Student: The target is the plasmid maintenance system killer protein from Chloroflexota.

Target sequence: MVEVSFRTRRLERCYRDSNRAIRQWGPQVGRRFVQRIDALLEARGRSDIQAVRAYDLHPLAGSRSGQHALRLTGQVRLIVSFESETSVTIEEVVDYHD

Starting binder: KRYGVRESRFGRDFASADEYLRSPDPDTAAHLAIAVRARRGVDEITEEELERILAREFGVDPEDERLRELVRRVLREFREIAAR

A model of the two together, with the target as the first chain:
């Protein structure tokens, strides 16, 4: 199982109360935010998540070197940091809309 | 770790089991595949076993005509995860 931590209290509250996630990012992003974290918690390790093509887990570069992105929607990503195969911190939700 | 969680809130997704049947996209199928894999501790599963698990443990209606398509999609995701 993968242990999940949150960089901020707001992110944790959005996970624990999906209505907060929906208010913050809308129904699609909010529900997928919760779903991705549930999937992380249920996974045997990072490799299980990496195997899911729809999640598009990939490492980031530049100022985010050491972080990974997971797809929430076509333009919205969940930024995470893996401390190990079985430990992850939720960093940020990034919206690349115009 | 200041803010952490140890247990999945998967029950919210089960309250949405009908939603998974209505829209069996890769996101929902992959989530179910991960959950089945973790709960049963297996890397291989038959279509019949998967159908049984979805009906009994995830609340999917066994008489729903869409169940076979959901099973097929979940099995595909399950096998891709196990192959990695």
């Amino acid at each position: 199982m993968v242990e999940v931590s949150f960089r901020t209290r707001r992110l944790e509250r959005c996970y624990r109360d999906s209505n907060r996630a929906i208010r913050q990012w809308g129904p699609q992003v909010g529900r997928r935010f919760v779903q991705r974290i549930d999937a992380l918690l249920e996974a045997r390790g990072r490799s299980d998540i990496q195997a899911v093509r729809a999640y598009d887990l990939h490492p980031l570069a530049g100022s985010r070197s050491g972080q990974h992105a997971l797809r929430l929607t076509g333009q919205v990503r969940l930024i995470v940091s893996f401390e190990s195969e079985t430990s992850v911190t939720i960093e940020e939700v990034v919206d690349y809309h115009d | 770790k200041r803010y952490g969680v140890r247990e999945s809130r998967f029950g919210r997704d089960f309250a949405s089991a009908d939603e998974y049947l209505r829209s069996p996209d890769p996101d929902t199928a992959a989530h179910l595949a991960i959950a089945v894999r973790a709960r049963r501790g297996v890397d291989e599963i038959t279509e019949e076993e998967l159908e049984r698990i979805l009906a009994r443990e995830f609340g999917v209606d066994p008489e729903d005509e869409r169940l076979r398509e959901l099973v097929r999609r979940v099995l595909r995701e399950f096998r891709e995860i196990a192959a990695r």

Tutor: Every structure and outcome here comes from prediction, not from measurement.

Student: What does Ala38Ile do to the binder?

Tutor: Predicted binding is far weaker. Ala38, in helix 2, only grazes target Met1 and Glu42, and with isoleucine the binder has no reliable placement. A branched side chain may not fit there.

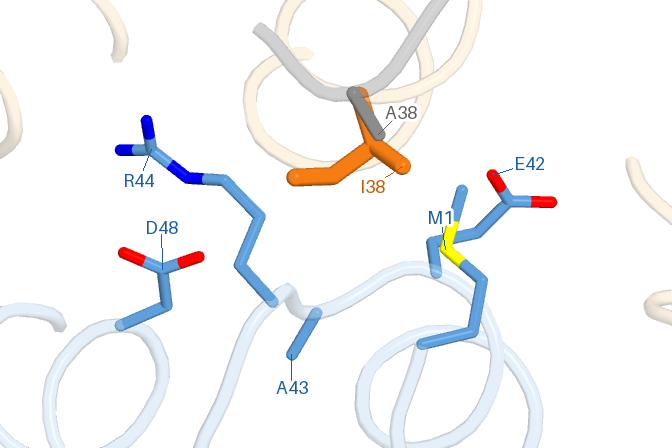
Ala38Ile near target Met1 and Glu42, with the old side chain gray, the new one orange and target residues blue. Each close-up shows one of several predicted models, with close polar atoms joined by dashes; the text follows the consensus of the predictions, so the two can differ.

Student: What about Ser8Asn + Arg37Glu?

Tutor: The predicted effect is strongly negative, with no dependable complex. Loop residue Ser8 hydrogen-bonds to target Asp38 and Glu42, while Arg37 in helix 2 forms a salt bridge with target Asp48. Glutamate could repel Asp48, but either substitution may be responsible.

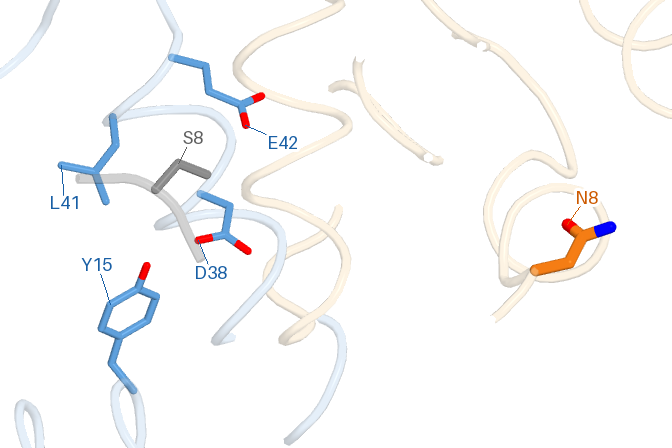
Ser8Asn laid onto the parent pose, near target Asp38 and Glu42.

Student: And Asp13Tyr + Ile81His?

Tutor: Predicted affinity is lower. Tyr13 gives a previously unengaged loop position contacts with target Gln35 and Asp38. In helix 4, His81 hydrogen-bonds to target Asp48 but gives up isoleucine's packing against Val52. Binder Tyr3 also loses its backbone bond to target Phe6, so the losses may outweigh the gains.

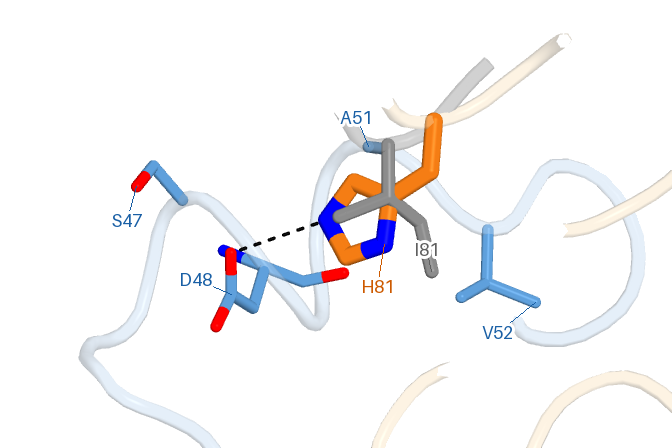
Ile81His beside target Asp48, Ala51 and Val52.

Student: How does Asp27Ala fare?

Tutor: The modelled interaction gets stronger, and this mutant becomes the parent sequence for subsequent comparisons. This helix 2 position trades salt bridges with target Arg32 and Arg36 for packing against Tyr55. Charges pay a price for shedding water, which may make a small nonpolar contact more favorable here.

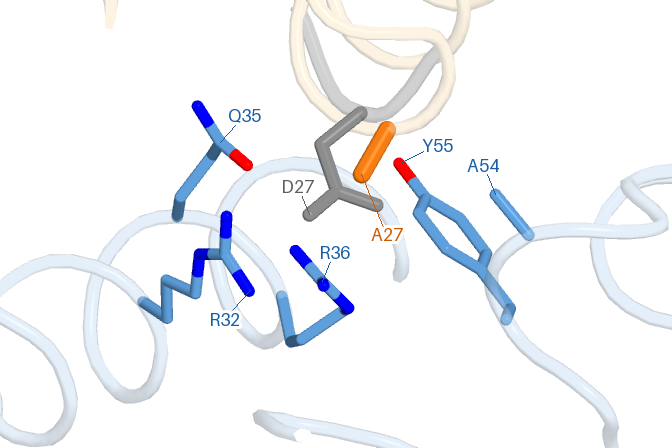
Asp27Ala among target Arg32, Arg36 and Tyr55.

Student: What happens with Ala27Ile + Arg37Gly?

Tutor: The pair is predicted to diminish binding sharply, leaving the pose uncertain. Isoleucine may crowd target Tyr55, while glycine removes the bridge to target Asp48 and could loosen the helix. Their effects cannot be separated.

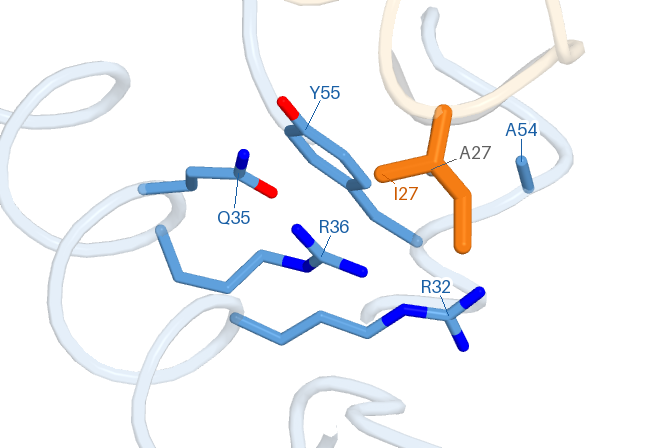
Ala27Ile near target Ala54 and Tyr55.

Student: And Lys1Met + Val5Phe?

Tutor: Predicted binding is stronger, making this the new parent sequence. In the binder's opening loop, Met1 loses lysine's hydrogen bond to target Ser87, and Arg2 makes one instead. Phe5 lies against target Met1 and Glu42, leaving valine's site around Val4, Phe6, Tyr15 and Leu41. Binder Tyr3 shifts its backbone pairing from target Phe6 to Val4. The rearranged loop may fit better, though neither substitution alone can be credited.

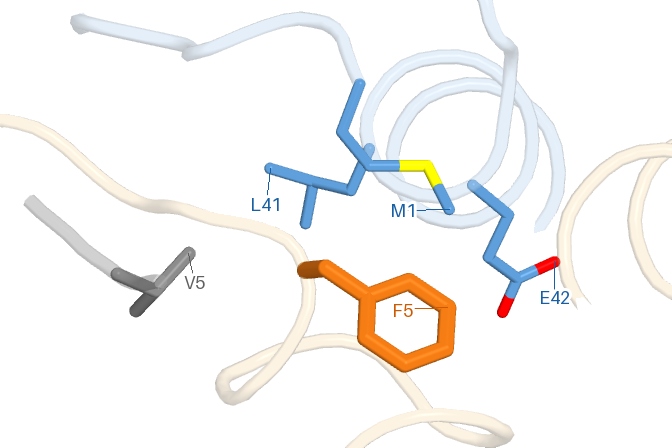
Val5Phe near target Met1 and Glu42, with the old binder laid onto the new pose.

Student: What does His31Glu do?

Tutor: Its predicted effect is negative. This helix 2 position still rests against target Gln35 and Ala39, but loses its hydrogen bond to Glu42. The new carboxylate sits near target Asp38 and Glu42, which probably repel it.

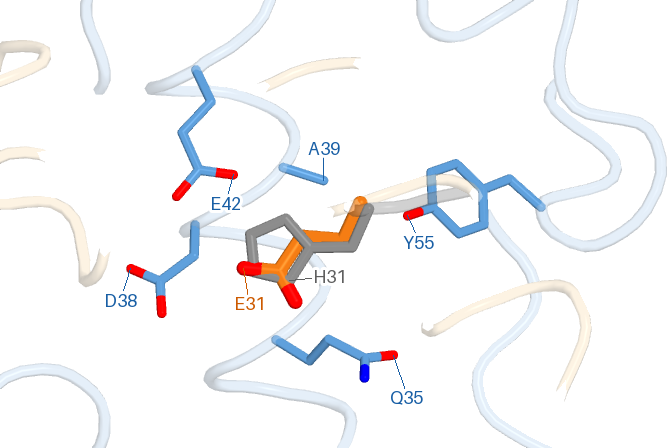
His31Glu near target Gln35, Asp38 and Glu42.

Student: How about Arg2Ile?

Tutor: The modelled interaction gets weaker. Arg2 touches target Glu3 and hydrogen-bonds to Ser87, whereas isoleucine finds no lasting partner. Binder Tyr3 loses its backbone pairing and Phe5 its packing, suggesting that arginine steadies the loop.

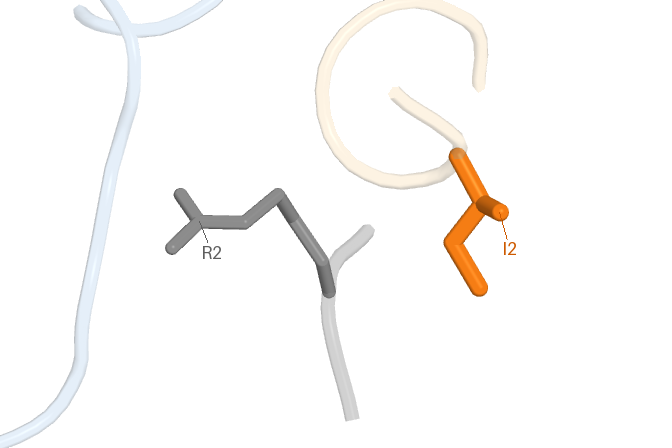
Arg2Ile, with the old binder laid onto the new pose and no target residue close enough to draw.

Student: And Ile34Thr?

Tutor: Predicted affinity is much lower, and no convincing complex emerges. Ile34, in helix 2, sits against target Glu42 and Ala43. Smaller, polar threonine probably cannot supply the same packing.

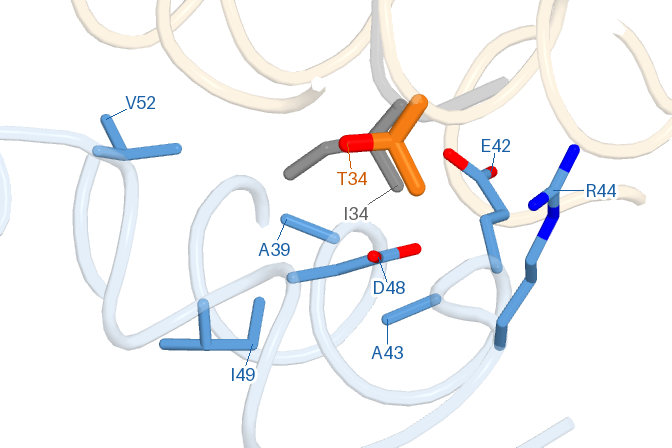
Ile34Thr laid onto the parent pose, near target Glu42 and Ala43.

Student: What comes of Phe5Tyr + Glu19Asp?

Tutor: Predicted binding is essentially unchanged, so the parent sequence stays. Tyr5 keeps the contacts with target Met1 and Glu42, suggesting either ring serves. In helix 1, Glu19 only brushes target Gln35, and Asp19 has no steady contact.

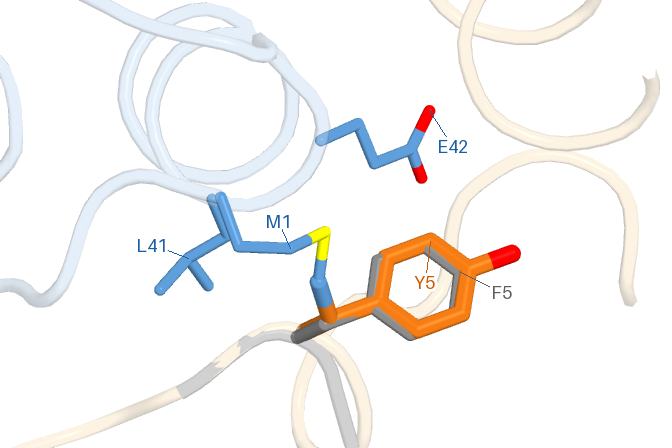
Phe5Tyr beside target Met1 and Glu42.

Student: What about Ala38Ser?

Tutor: The predicted effect is neutral, and it is not carried forward. Serine keeps alanine's contact with target Met1 and adds a hydrogen bond to the Glu42 backbone. Given the isoleucine result, small size seems to matter more than polarity.

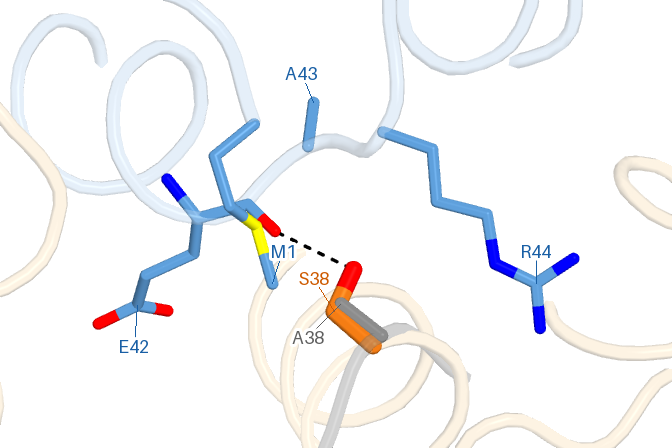
Ala38Ser beside target Met1 and Glu42.

Student: And Phe14Arg + His31Asp?

Tutor: This mutant is predicted to boost binding and becomes the parent sequence. Asp31 exchanges histidine's bond to target Glu42 for a salt bridge with Arg36 and hydrogen bonds to Gln35 and Tyr55. Being shorter than glutamate, it may avoid the target's acidic side chains. Binder Phe10 also gains packing against target Gln35, Asp38 and Ala39. Position 14, in helix 1, makes no steady contact either way, but could contribute indirectly.

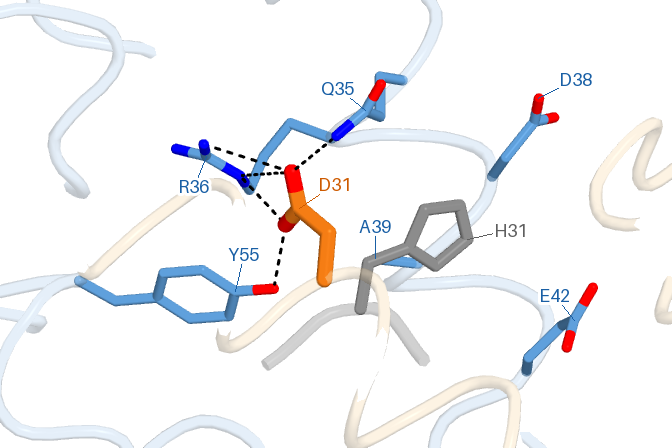
His31Asp among target Gln35, Arg36 and Tyr55.

Student: How does Arg37Trp fare?

Tutor: Predicted binding is weaker. Tryptophan lies against target Arg44 and Asp48 and removes the like-charge pairing with Arg44, but it sacrifices the Asp48 salt bridge, which appears to matter more.

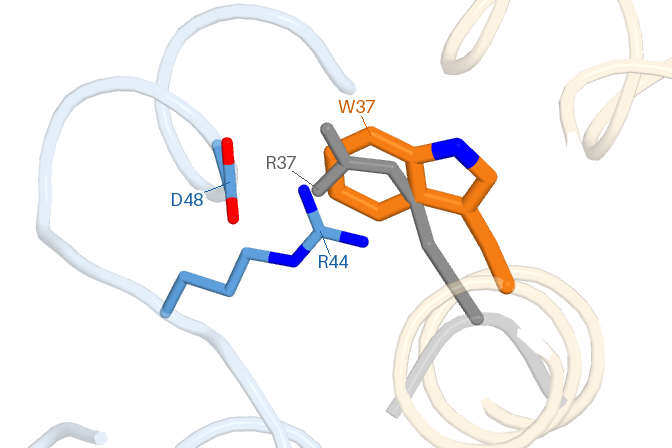
Arg37Trp beside target Arg44 and Asp48.

Student: What does Ile34Tyr do?

Tutor: The modelled interaction gets much weaker. In this parent, Ile34 contacts target Ala39, Glu42, Ala43 and Tyr55, and tyrosine keeps only the first two. Binder Ala30 and Asp31 lose contacts too, as though the ring displaces the helix.

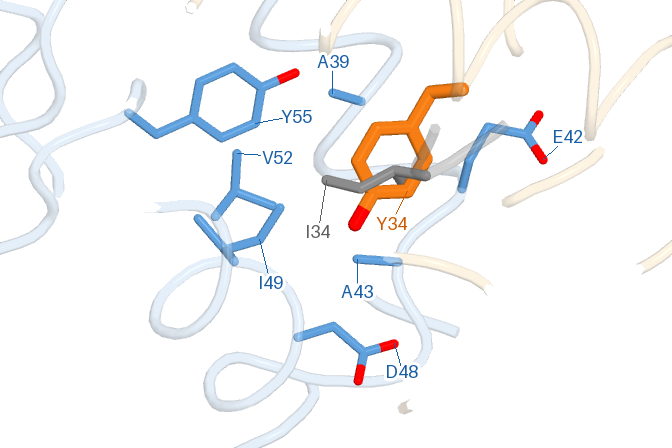
Ile34Tyr among target Ala39, Glu42, Ala43 and Tyr55.

Student: And Ala30Met + Ile81Leu?

Tutor: Predicted affinity is lower. Met30, in helix 2, keeps alanine's contact with target Val52 and adds Tyr55. Leu81, however, only skims target Asp48, where isoleucine packs against both Asp48 and Val52. That loss is a plausible cause, though methionine may share the blame.

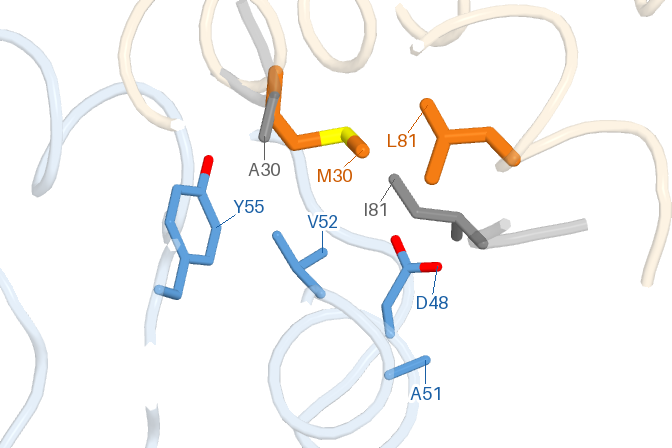
Ala30Met + Ile81Leu near target Asp48, Val52 and Tyr55.

Student: What about Arg9Thr + Gly41Tyr?

Tutor: The predicted effect is strongly negative. In the parent, both loop positions touch the target only lightly. Thr9 gains packing with target Tyr15 and hydrogen bonds to Asp38, while Tyr41 loses glycine's faint contact with target Arg44. These local changes hardly explain the drop, but binder Tyr3 and Phe10 lose some packing, so the loops may be distorted.

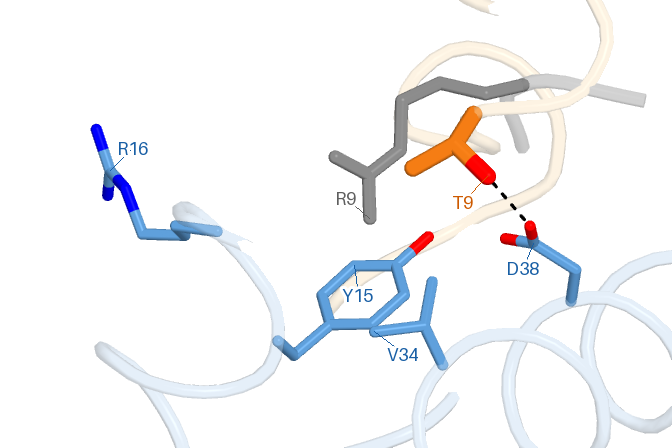
Arg9Thr near target Tyr15, Arg16 and Asp38.

Student: Which design is best overall?

Tutor: The one carrying Lys1Met + Val5Phe + Phe14Arg + Asp27Ala + His31Asp. Its interface is confidently modelled, and its predicted binding is far stronger than the starting binder's.

Final binder: MRYGFRESRFGRDRASADEYLRSPDPATAADLAIAVRARRGVDEITEEELERILAREFGVDPEDERLRELVRRVLREFREIAAR

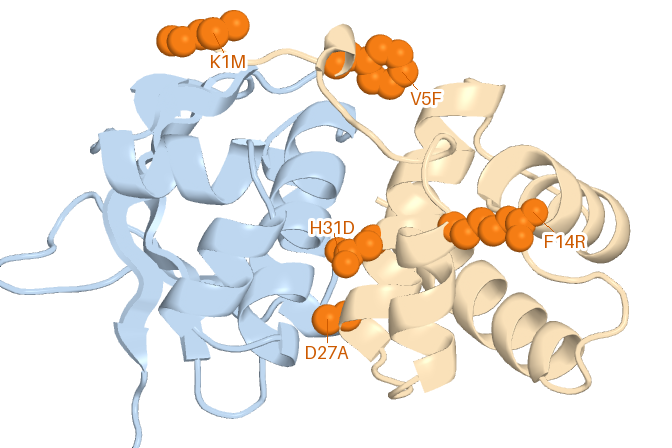
The final complex, with the target pale blue, the binder pale orange and the substituted side chains as orange spheres.

Student: So what does this target want from a binder?

Tutor: The predictions favor a closely fitted helix 2: alanine at 27 against target Tyr55, a short acid at 31 reaching target Arg36, isoleucine at 34 over target Ala39 and Ala43, arginine at 37 bridging to target Asp48, and a small residue at 38. Nearby, binder Ile81 covers target Val52.

In the opening loop, they favor Arg2 beside target Glu3, Tyr3 backbone-paired with target Val4, and an aromatic ring at 5 against target Met1, with binder Ser8 and Phe10 meeting target Glu42.

They disfavor glutamate at 31, threonine or tyrosine at 34, isoleucine at 38, and giving up the arginines at 2 and 37. Extra contacts alone are not enough to raise predicted affinity, especially when they disturb the packing already there.